The target was a DUF2004 domain-containing protein from Clostridiaceae.

Target sequence: MSYIFSGNRKVVDEDIKKIIQETTEFDVTTDISTRTKREDVLAFILQCDADALKQDIEAEDLEIDIESDEEAYISELMNKADEYAVEIEENLPEDLLAYYYAYEYDEDEGVIKTILVVSSDELGELKLREVGNRLITVVGD

Starting minibinder sequence: SKEEAKKEIERIFRELDRGMQAPYIAALKEAAEDGDEWLEEEATEWFMEMMEQFLKLRDELLAAL

Predicted complex (target, then binder):
């Protein structure tokens, strides 16, 4: 069980998992908070179904398909996953910050994998992004 | 409308934000693979400076709505 403090309020990993599962299209697959080597950040690996994102790309008539420009198509999938992730921060308590980054399209499983890091708002967006980006280098193991 | 403008600004900034993260993440991966602490430190300095300016611009544009 992982936790942080926002002021005097204890925020546990299960609080964040519940919000994500109840309010977004993401599933929490792994709690990686210990990988931060910090006591002030909670961290998770999330995934969402790539098919829903593909339908959004087609509905927007972007005319990008995987056969003609695979790199651009995958980049657009990642952008769409980040758009879905907006709901995470919108549903978190106001005293918390989140940073999320879709880092992998797993074509065989049909999912987009996203890292999520959460802290009190006192940590600051800049530091939280640094923490999250450093984690991305280790989750690809 | 203001709400439509806010959404479009936020969409553009998410795309730009992601575009700035990718080279930093790539540099961190290369530094980790090579054990190159110099590269890690230089990439982090670049990222922190650039991202700070980017977040400031985002906040100023949103506040102007």
């Amino acid at each position: 069980m992982s936790y942080i403090f926002s002021g005097n309020r204890k925020v546990v990993d299960e609080d964040i998992k519940k919000i994500i599962q109840e309010t977004t299209e993401f599933d929490v697959t792994t709690d990686i908070s210990t990988r931060t080597k910090r006591e002030d950040v909670l961290a998770f690996i999330l995934q969402c179904d790539a098919d829903a994102l593909k339908q959004d790309i087609e509905a927007e008539d972007l005319e990008i398909d995987i056969e003609s420009d695979e790199e651009a198509y995958i980049s657009e999938l990642m952008n769409k996953a980040d758009e879905y992730a907006v709901e995470i921060e919108e549903n978190l308590p106001e005293d918390l910050l989140a940073y999320y980054y879709a880092y992998e399209y797993d074509e065989d499983e049909g999912v987009i994998k996203t890292i999520l890091v959460v802290s009190s708002d006192e940590l600051g967006e800049l530091k939280l992004r640094e923490v999250g980006n450093r984690l991305i280098t280790v989750v690809g193991d | 409308s203001k709400e439509e403008a806010k959404k479009e600004i936020e969409r553009i900034f998410r795309e730009l934000d992601r575009g700035m993260q990718a080279p930093y993440i790539a540099a961190l991966k290369e530094a980790a693979e090579d054990g190159d602490e110099w590269l890690e430190e230089e990439a982090t300095e670049w990222f922190m400076e650039m991202m700070e300016q980017f977040l400031k611009l985002r906040d100023e544009l949103l506040a102007a709505l």

All structures, and all verdicts on whether a swap strengthened, weakened or maintained binding, were computed rather than measured.

The first trial made the swap E40L in the binder's second helix, where Glu40 formed a salt bridge with the target's Arg134. The variant was predicted to bind far worse than the starting design. Leu40 found no lasting partner, and on the binder's first helix Ile25 and Leu28 lost their packing against target Asn133. A leucine cannot pair with arginine's positive charge, and the wider losses suggested that the salt bridge had also helped to seat the neighboring helix.

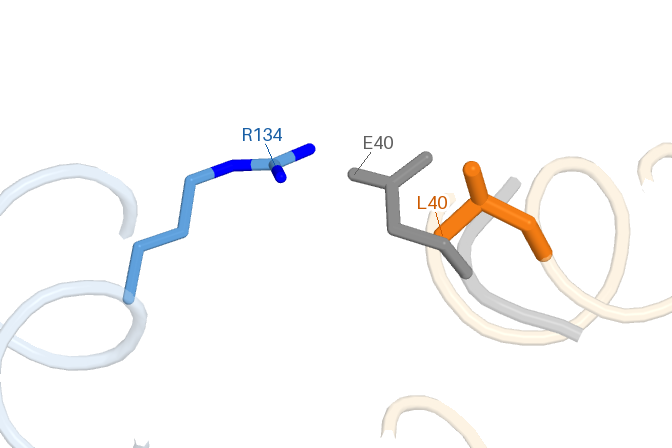
The E40L swap beside target Arg134, with the old side chain in gray, the new one in orange and the target in blue. In every panel, a dashed line is a polar contact in that particular model; the discussion ignores those that don't recur across predictions.

In the binder's first helix, Leu28 lay against the target's Asn133, Arg134 and Thr137. Changing it to lysine, L28K, was computed to be strongly unfavorable. Lys28 only grazed Arg134, which also lost its salt bridge to binder Glu40 and its hydrogen bond to binder Thr44. A positive charge so near the arginine probably disturbed this polar network, besides sacrificing nonpolar packing.

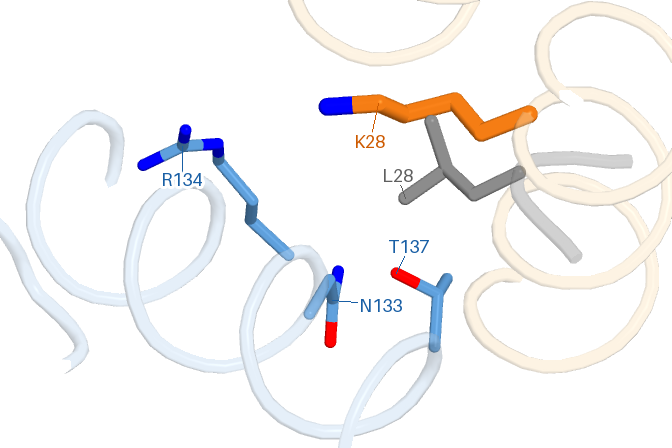
The L28K swap with target Asn133, Arg134 and Thr137.

Trial 3 introduced Y24M one turn earlier, where the binder's tyrosine rested on target Asn133. This swap was predicted to destabilize the complex. Met24 made no persistent contact, and binder Leu28 came away from target Asn133 and Arg134. New interactions, including a salt bridge from binder Glu41 to Arg134, did not compensate. The rigid ring may have supported the surrounding packing better than a flexible chain could.

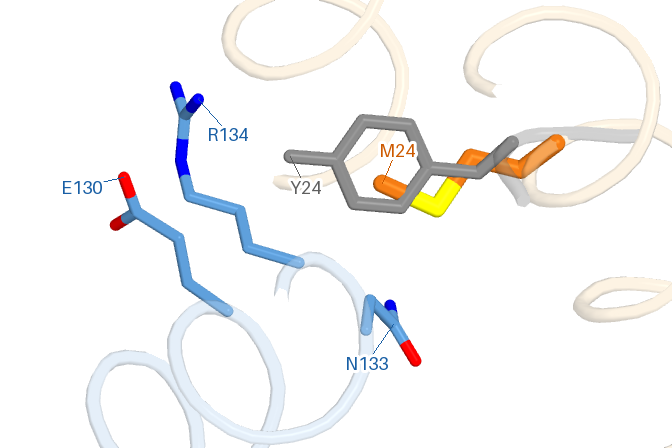
The Y24M swap with target Glu130, Asn133 and Arg134.

Next came L55K, at a second-helix leucine that only brushed the target's Glu125, Leu126 and Arg129. Predicted binding was much worse, and the binder could no longer be placed reliably on the target. There were therefore no new contacts to interpret, although a lysine close to Leu126 and the positive Arg129 could plausibly have cost more than any attraction to Glu125 returned.

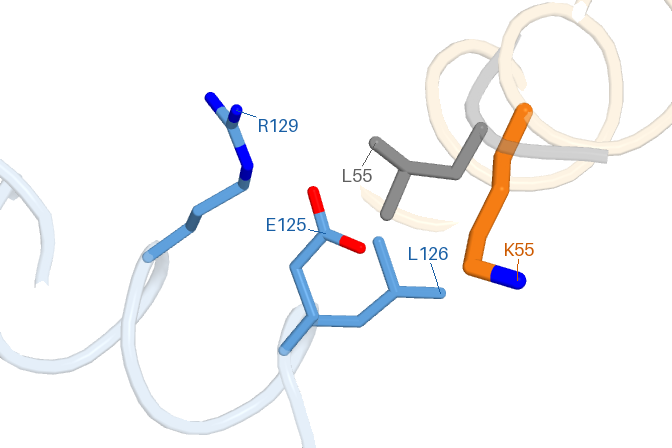
The L55K swap with target Glu125, Leu126 and Arg129.

Trial 5 combined F47I and M48R in the second helix. Binder Phe47 had packed against target Arg129, and binder Met48 against target Leu126 and Glu130. The pair was computed to be unfavorable. Arg48 formed a salt bridge with Glu130, but neither it nor binder Met51 still covered Leu126, and Ile47 had no stable contact. The new charge pair apparently did not repay the lost packing, though the cost could not be divided between the swaps.

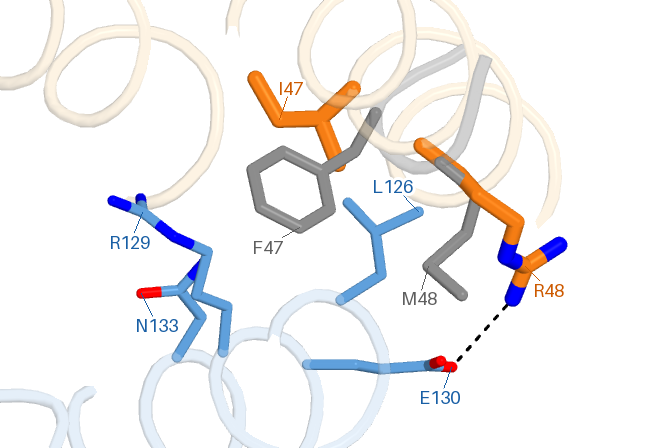
The F47I and M48R swaps with target Leu126, Arg129, Glu130 and Asn133.

I25N and M48Q were then tried together. Ile25, on the binder's first helix, sat among the target's Tyr101, Asn133 and Ile136, while Met48 lay on target Leu126 and Glu130. The combination was predicted to destabilize the complex severely. Asn25 made only glancing contacts and no longer reached Tyr101, and Gln48 hydrogen-bonded to Glu130 but left Leu126. Both swaps put a polar amide where a nonpolar chain had covered hydrophobic surface, so either or both may have been responsible.

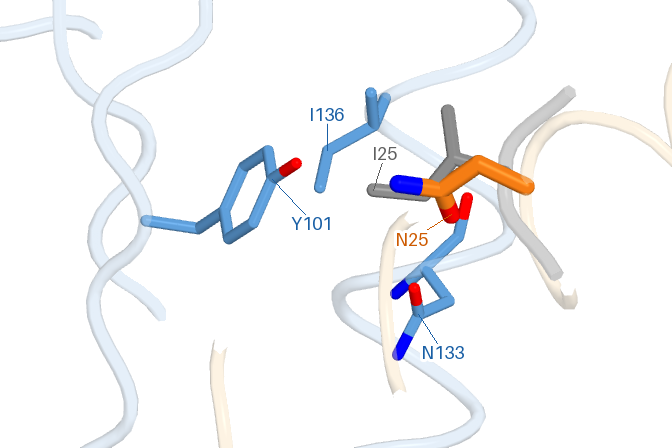
The I25N swap with target Tyr101, Asn133 and Ile136.

Trial 7, still built on the starting design, paired L28I with M51S. Binder Leu28 had touched target Asn133, Arg134 and Thr137, and binder Met51 had touched target Leu126 and Arg129. The resulting design was predicted to bind worse. Ile28 retained only Thr137, while Ser51 gained a hydrogen bond to Arg129 and gave up Leu126. Reduced packing at one or both sites was a likely cause, since isoleucine branches closer to the backbone than leucine and serine is much shorter than methionine.

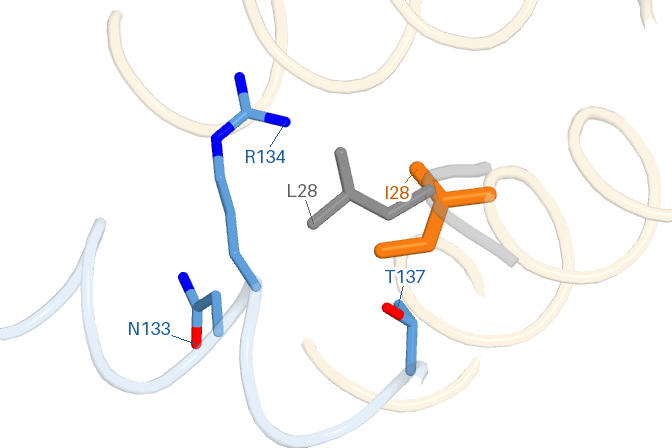
The L28I swap with target Asn133, Arg134 and Thr137.

Q21V and I25L altered successive turns of the first helix. Binder Gln21 had lain against target Tyr99 and Tyr101 and hydrogen-bonded to Asn133, and binder Ile25 had contacted target Tyr101, Asn133 and Ile136. Together the swaps were predicted to stabilize the complex, and this variant became the best design so far. Val21 kept only Tyr101, whereas Leu25 kept all three partners. Elsewhere, binder Leu55 settled against target Glu125 and Arg129, although binder Leu28 and Phe47 lost some packing. The two nonpolar side chains may have fitted around Tyr101 well enough to outweigh the lost hydrogen bond, but neither swap was tested alone.

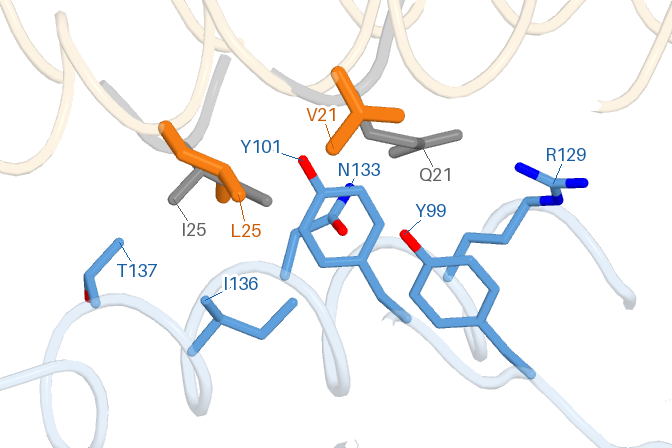
The Q21V and I25L swaps with target Tyr99, Tyr101, Arg129, Asn133, Ile136 and Thr137.

With Val21 and Leu25 carried forward, trial 9 added R14Y and E52F. Arg14, in the binder's first helix, lay along target Glu83 and Val86, and Glu52, in the second, touched target Leu126. These swaps were computed to be highly unfavorable. No trustworthy bound arrangement emerged, so contacts could not explain the result. One possibility was that the acidic surface around Glu83 favored the positive charge of arginine over a neutral ring.

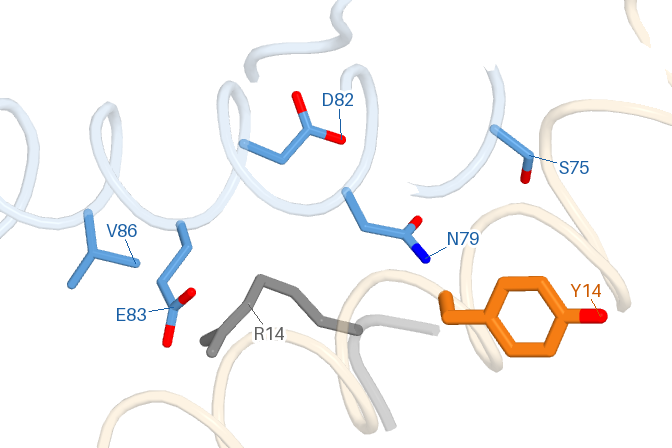
The R14Y swap, with the variant superimposed on the earlier design's pose, near target Ser75, Asn79, Asp82, Glu83 and Val86.

The following trial combined R18Q and T44Y. Arg18, in the binder's first helix, packed against target Met78, Asn79, Asp82 and Tyr101, formed a salt bridge with Asp82, and hydrogen-bonded to Asn79 and the backbone of Ala102. Thr44, in the second helix, hydrogen-bonded to target Arg134. The variant was predicted to bind far worse, and its position on the target was uncertain. A shorter, neutral glutamine probably could not sustain the arginine's network, though the bulk of Tyr44 may also have contributed.

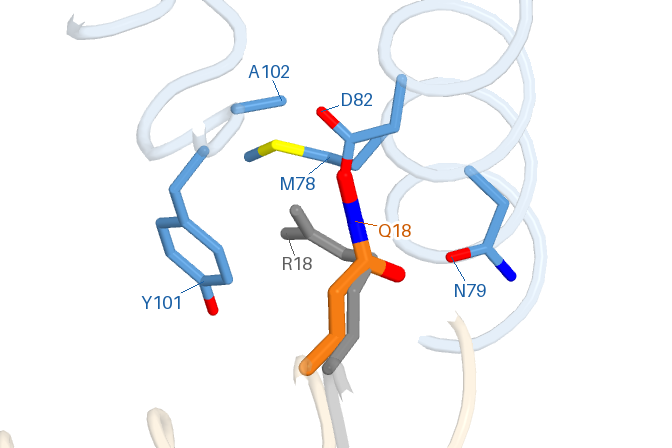
The R18Q swap with target Met78, Asn79, Asp82, Tyr101 and Ala102.

Trial 11 made R18L, at the same arginine bridging to target Asp82, along with M51W, at the methionine lying on target Leu126 and Arg129. A large destabilization of the complex was predicted, again without a dependable binding geometry. Leucine can supply neither a salt bridge nor side-chain hydrogen bonds, and tryptophan may have been too large for its site. Both trials that removed binder Arg18 were consistent with an anchoring role, but neither isolated it.

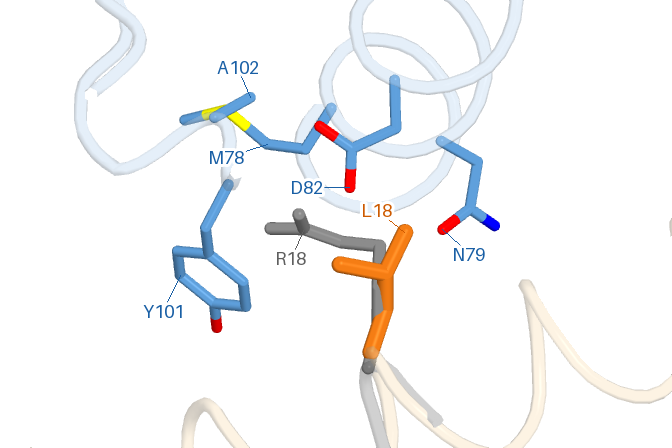
The R18L swap, with the variant superimposed on the earlier design's pose, near target Met78, Asn79, Asp82, Tyr101 and Ala102.

Asp17, on the binder's first helix, formed a salt bridge with target Arg129, and D17E lengthened it by one methylene group. The swap was computed to be favorable and joined Q21V and I25L in the best design so far. Glu17 preserved the salt bridge and also packed against Arg129. Binder Phe47 regained its contact with that arginine, and binder Arg11 reached target Glu83. The extra length probably let the charges pair while the side chains lay more closely together.

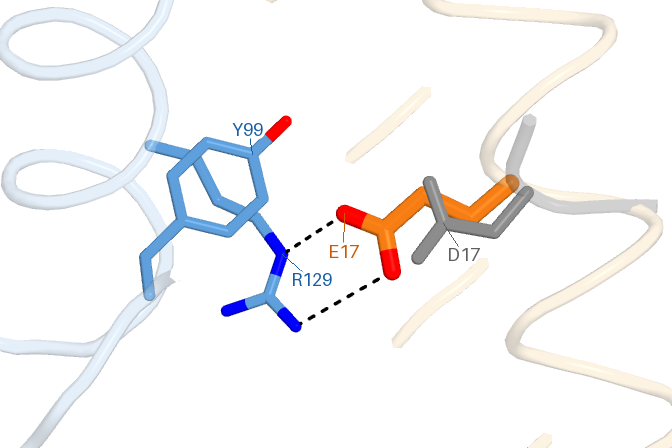
The D17E swap with target Tyr99 and Arg129.

Trial 13 applied G19A to this new design, at a first-helix glycine with no regular contact with the target. Predicted binding was essentially unchanged, and the swap was not kept. Ala19 likewise stayed clear of the target. Alanine generally suits a helix better than glycine does, but any such benefit did not show at this position outside the interface.

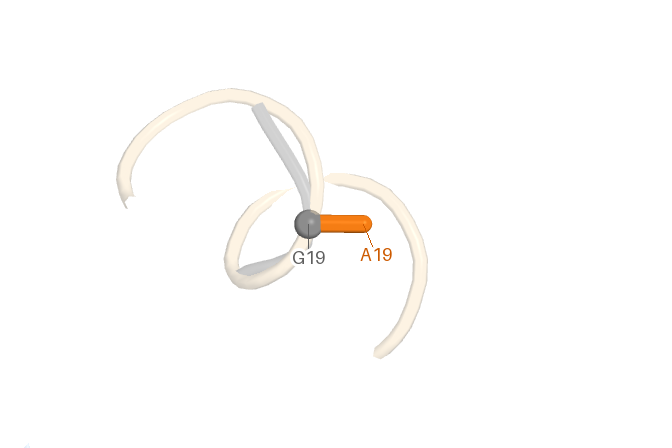
The G19A swap, with no target residue near enough to be drawn.

Y24M was then tried in the background of Glu17, Val21 and Leu25, where binder Tyr24 still rested on target Asn133. The variant was predicted to bind worse than the best design so far. This time Met24 did pack against Asn133, but target Arg134 lost its bonds to binder Glu40 and Thr44. Contacts with Arg134 had now been lost in both Y24M trials, which suggested that the tyrosine helped to position its neighbors as well as touching the target itself.

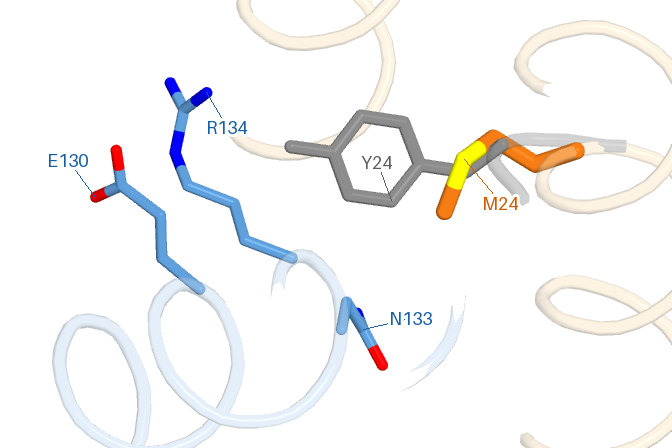
The Y24M swap near target Glu130, Asn133 and Arg134.

Trial 15 made the single swap M51Q, where the binder's methionine lay across target Leu126 and Arg129. It was computed to be very unfavorable. Gln51 touched the same two residues, and only the contact between binder Phe47 and Arg129 disappeared, so the contacts alone hardly accounted for so large an effect. Glutamine is close to methionine in size, but its amide may have paid a penalty for shedding water beside a leucine without gaining a hydrogen bond.

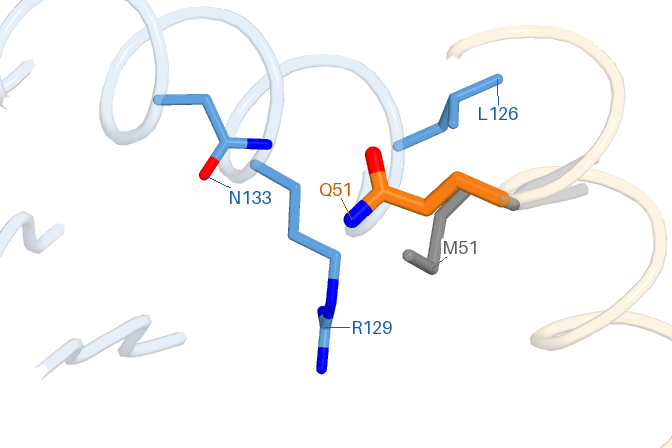
The M51Q swap with target Leu126, Arg129 and Asn133.

E15H replaced a first-helix glutamate that touched target Asn79 and lay near the similarly charged target Glu76. The computed effect was about neutral, and Glu15 was retained. His15 removed the like-charge pairing and hydrogen-bonded to Asn79, while binder Arg11 lost its contact with target Glu83. These changes may have offset one another, or each may simply have mattered little.

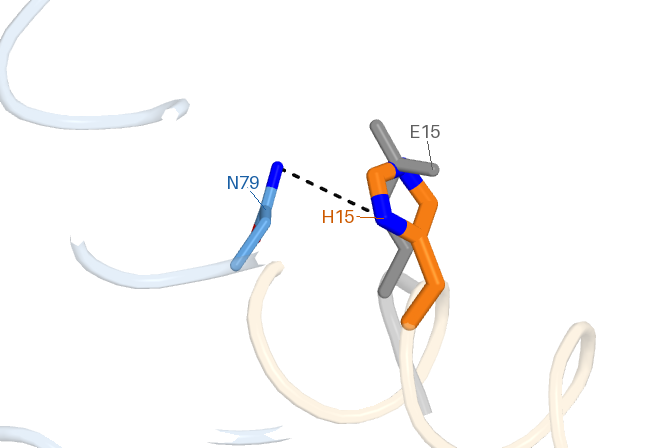
The E15H swap with target Asn79.

Trial 17 combined T44F and Q53E in the second helix. Binder Thr44 had packed against target Glu130 and hydrogen-bonded to Arg134, whereas binder Gln53 had no consistent partner on the target. The pair was predicted to destabilize the complex greatly. Phe44 spread across target Glu130, Asn133 and Arg134 without the hydrogen bond, and Glu53 remained out of contact. Binder Tyr24 and Leu28 lost their hold on target Asn133 and Thr137, respectively. The large ring may have pushed the first helix away, although an effect of the added negative charge could not be excluded.

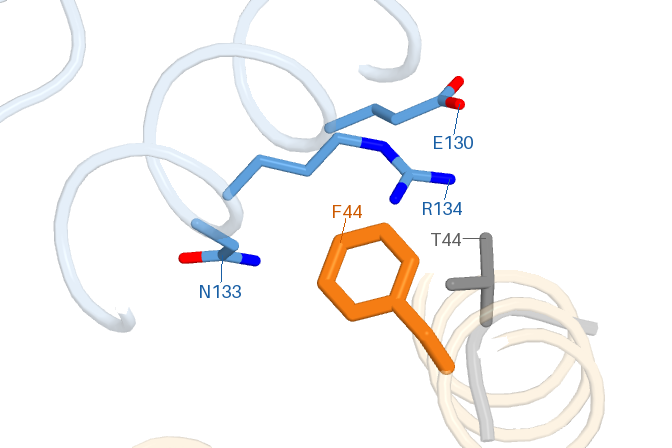
The T44F swap with target Glu130, Asn133 and Arg134.

The best design overall was that of trial 12, carrying D17E, Q21V and I25L. It was predicted to bind far better than the starting design, and its interface was modelled with confidence.

Final minibinder sequence: SKEEAKKEIERIFRELERGMVAPYLAALKEAAEDGDEWLEEEATEWFMEMMEQFLKLRDELLAAL

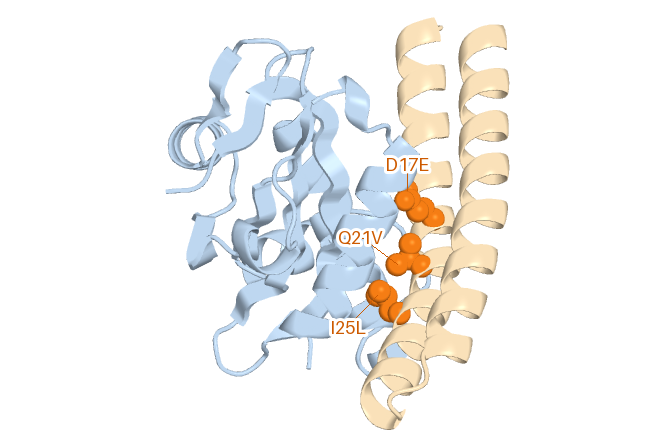
The whole final complex, with the target in pale blue, the binder in pale orange and the side chains that differ from the start as orange spheres.

Taken together, the predictions favored a binder that covered two hydrophobic areas of the target and matched the charges around them. The area around target Tyr101 and Ile136 was best served by the aliphatic pair Val21 and Leu25, with the binder's aromatic Tyr24 and nonpolar Leu28 extending the packing to target Asn133 and Thr137. The area formed by target Leu126 and the stem of Arg129 suited the binder's nonpolar Phe47, Met48, Met51 and Leu55. The favored polar partners were an arginine at binder position 18 for target Asp82 and the Ala102 backbone, a glutamate rather than an aspartate at 17 for target Arg129, and a glutamate at 40 with a small hydrogen-bonding threonine at 44 for target Arg134.

The predictions argued against lysine at binder positions 28 and 55, glutamine at 51, methionine at 24 and loss of the acid at 40. Paired swaps also cast doubt, less directly, on removing binder Arg14 or Arg18, placing polar side chains at 25 or 48, and putting an aromatic ring at 44. The swaps tried at 15 and 19 made little computed difference, and a new hydrogen bond or salt bridge did not rescue any variant that gave up packing on target Leu126 to form it.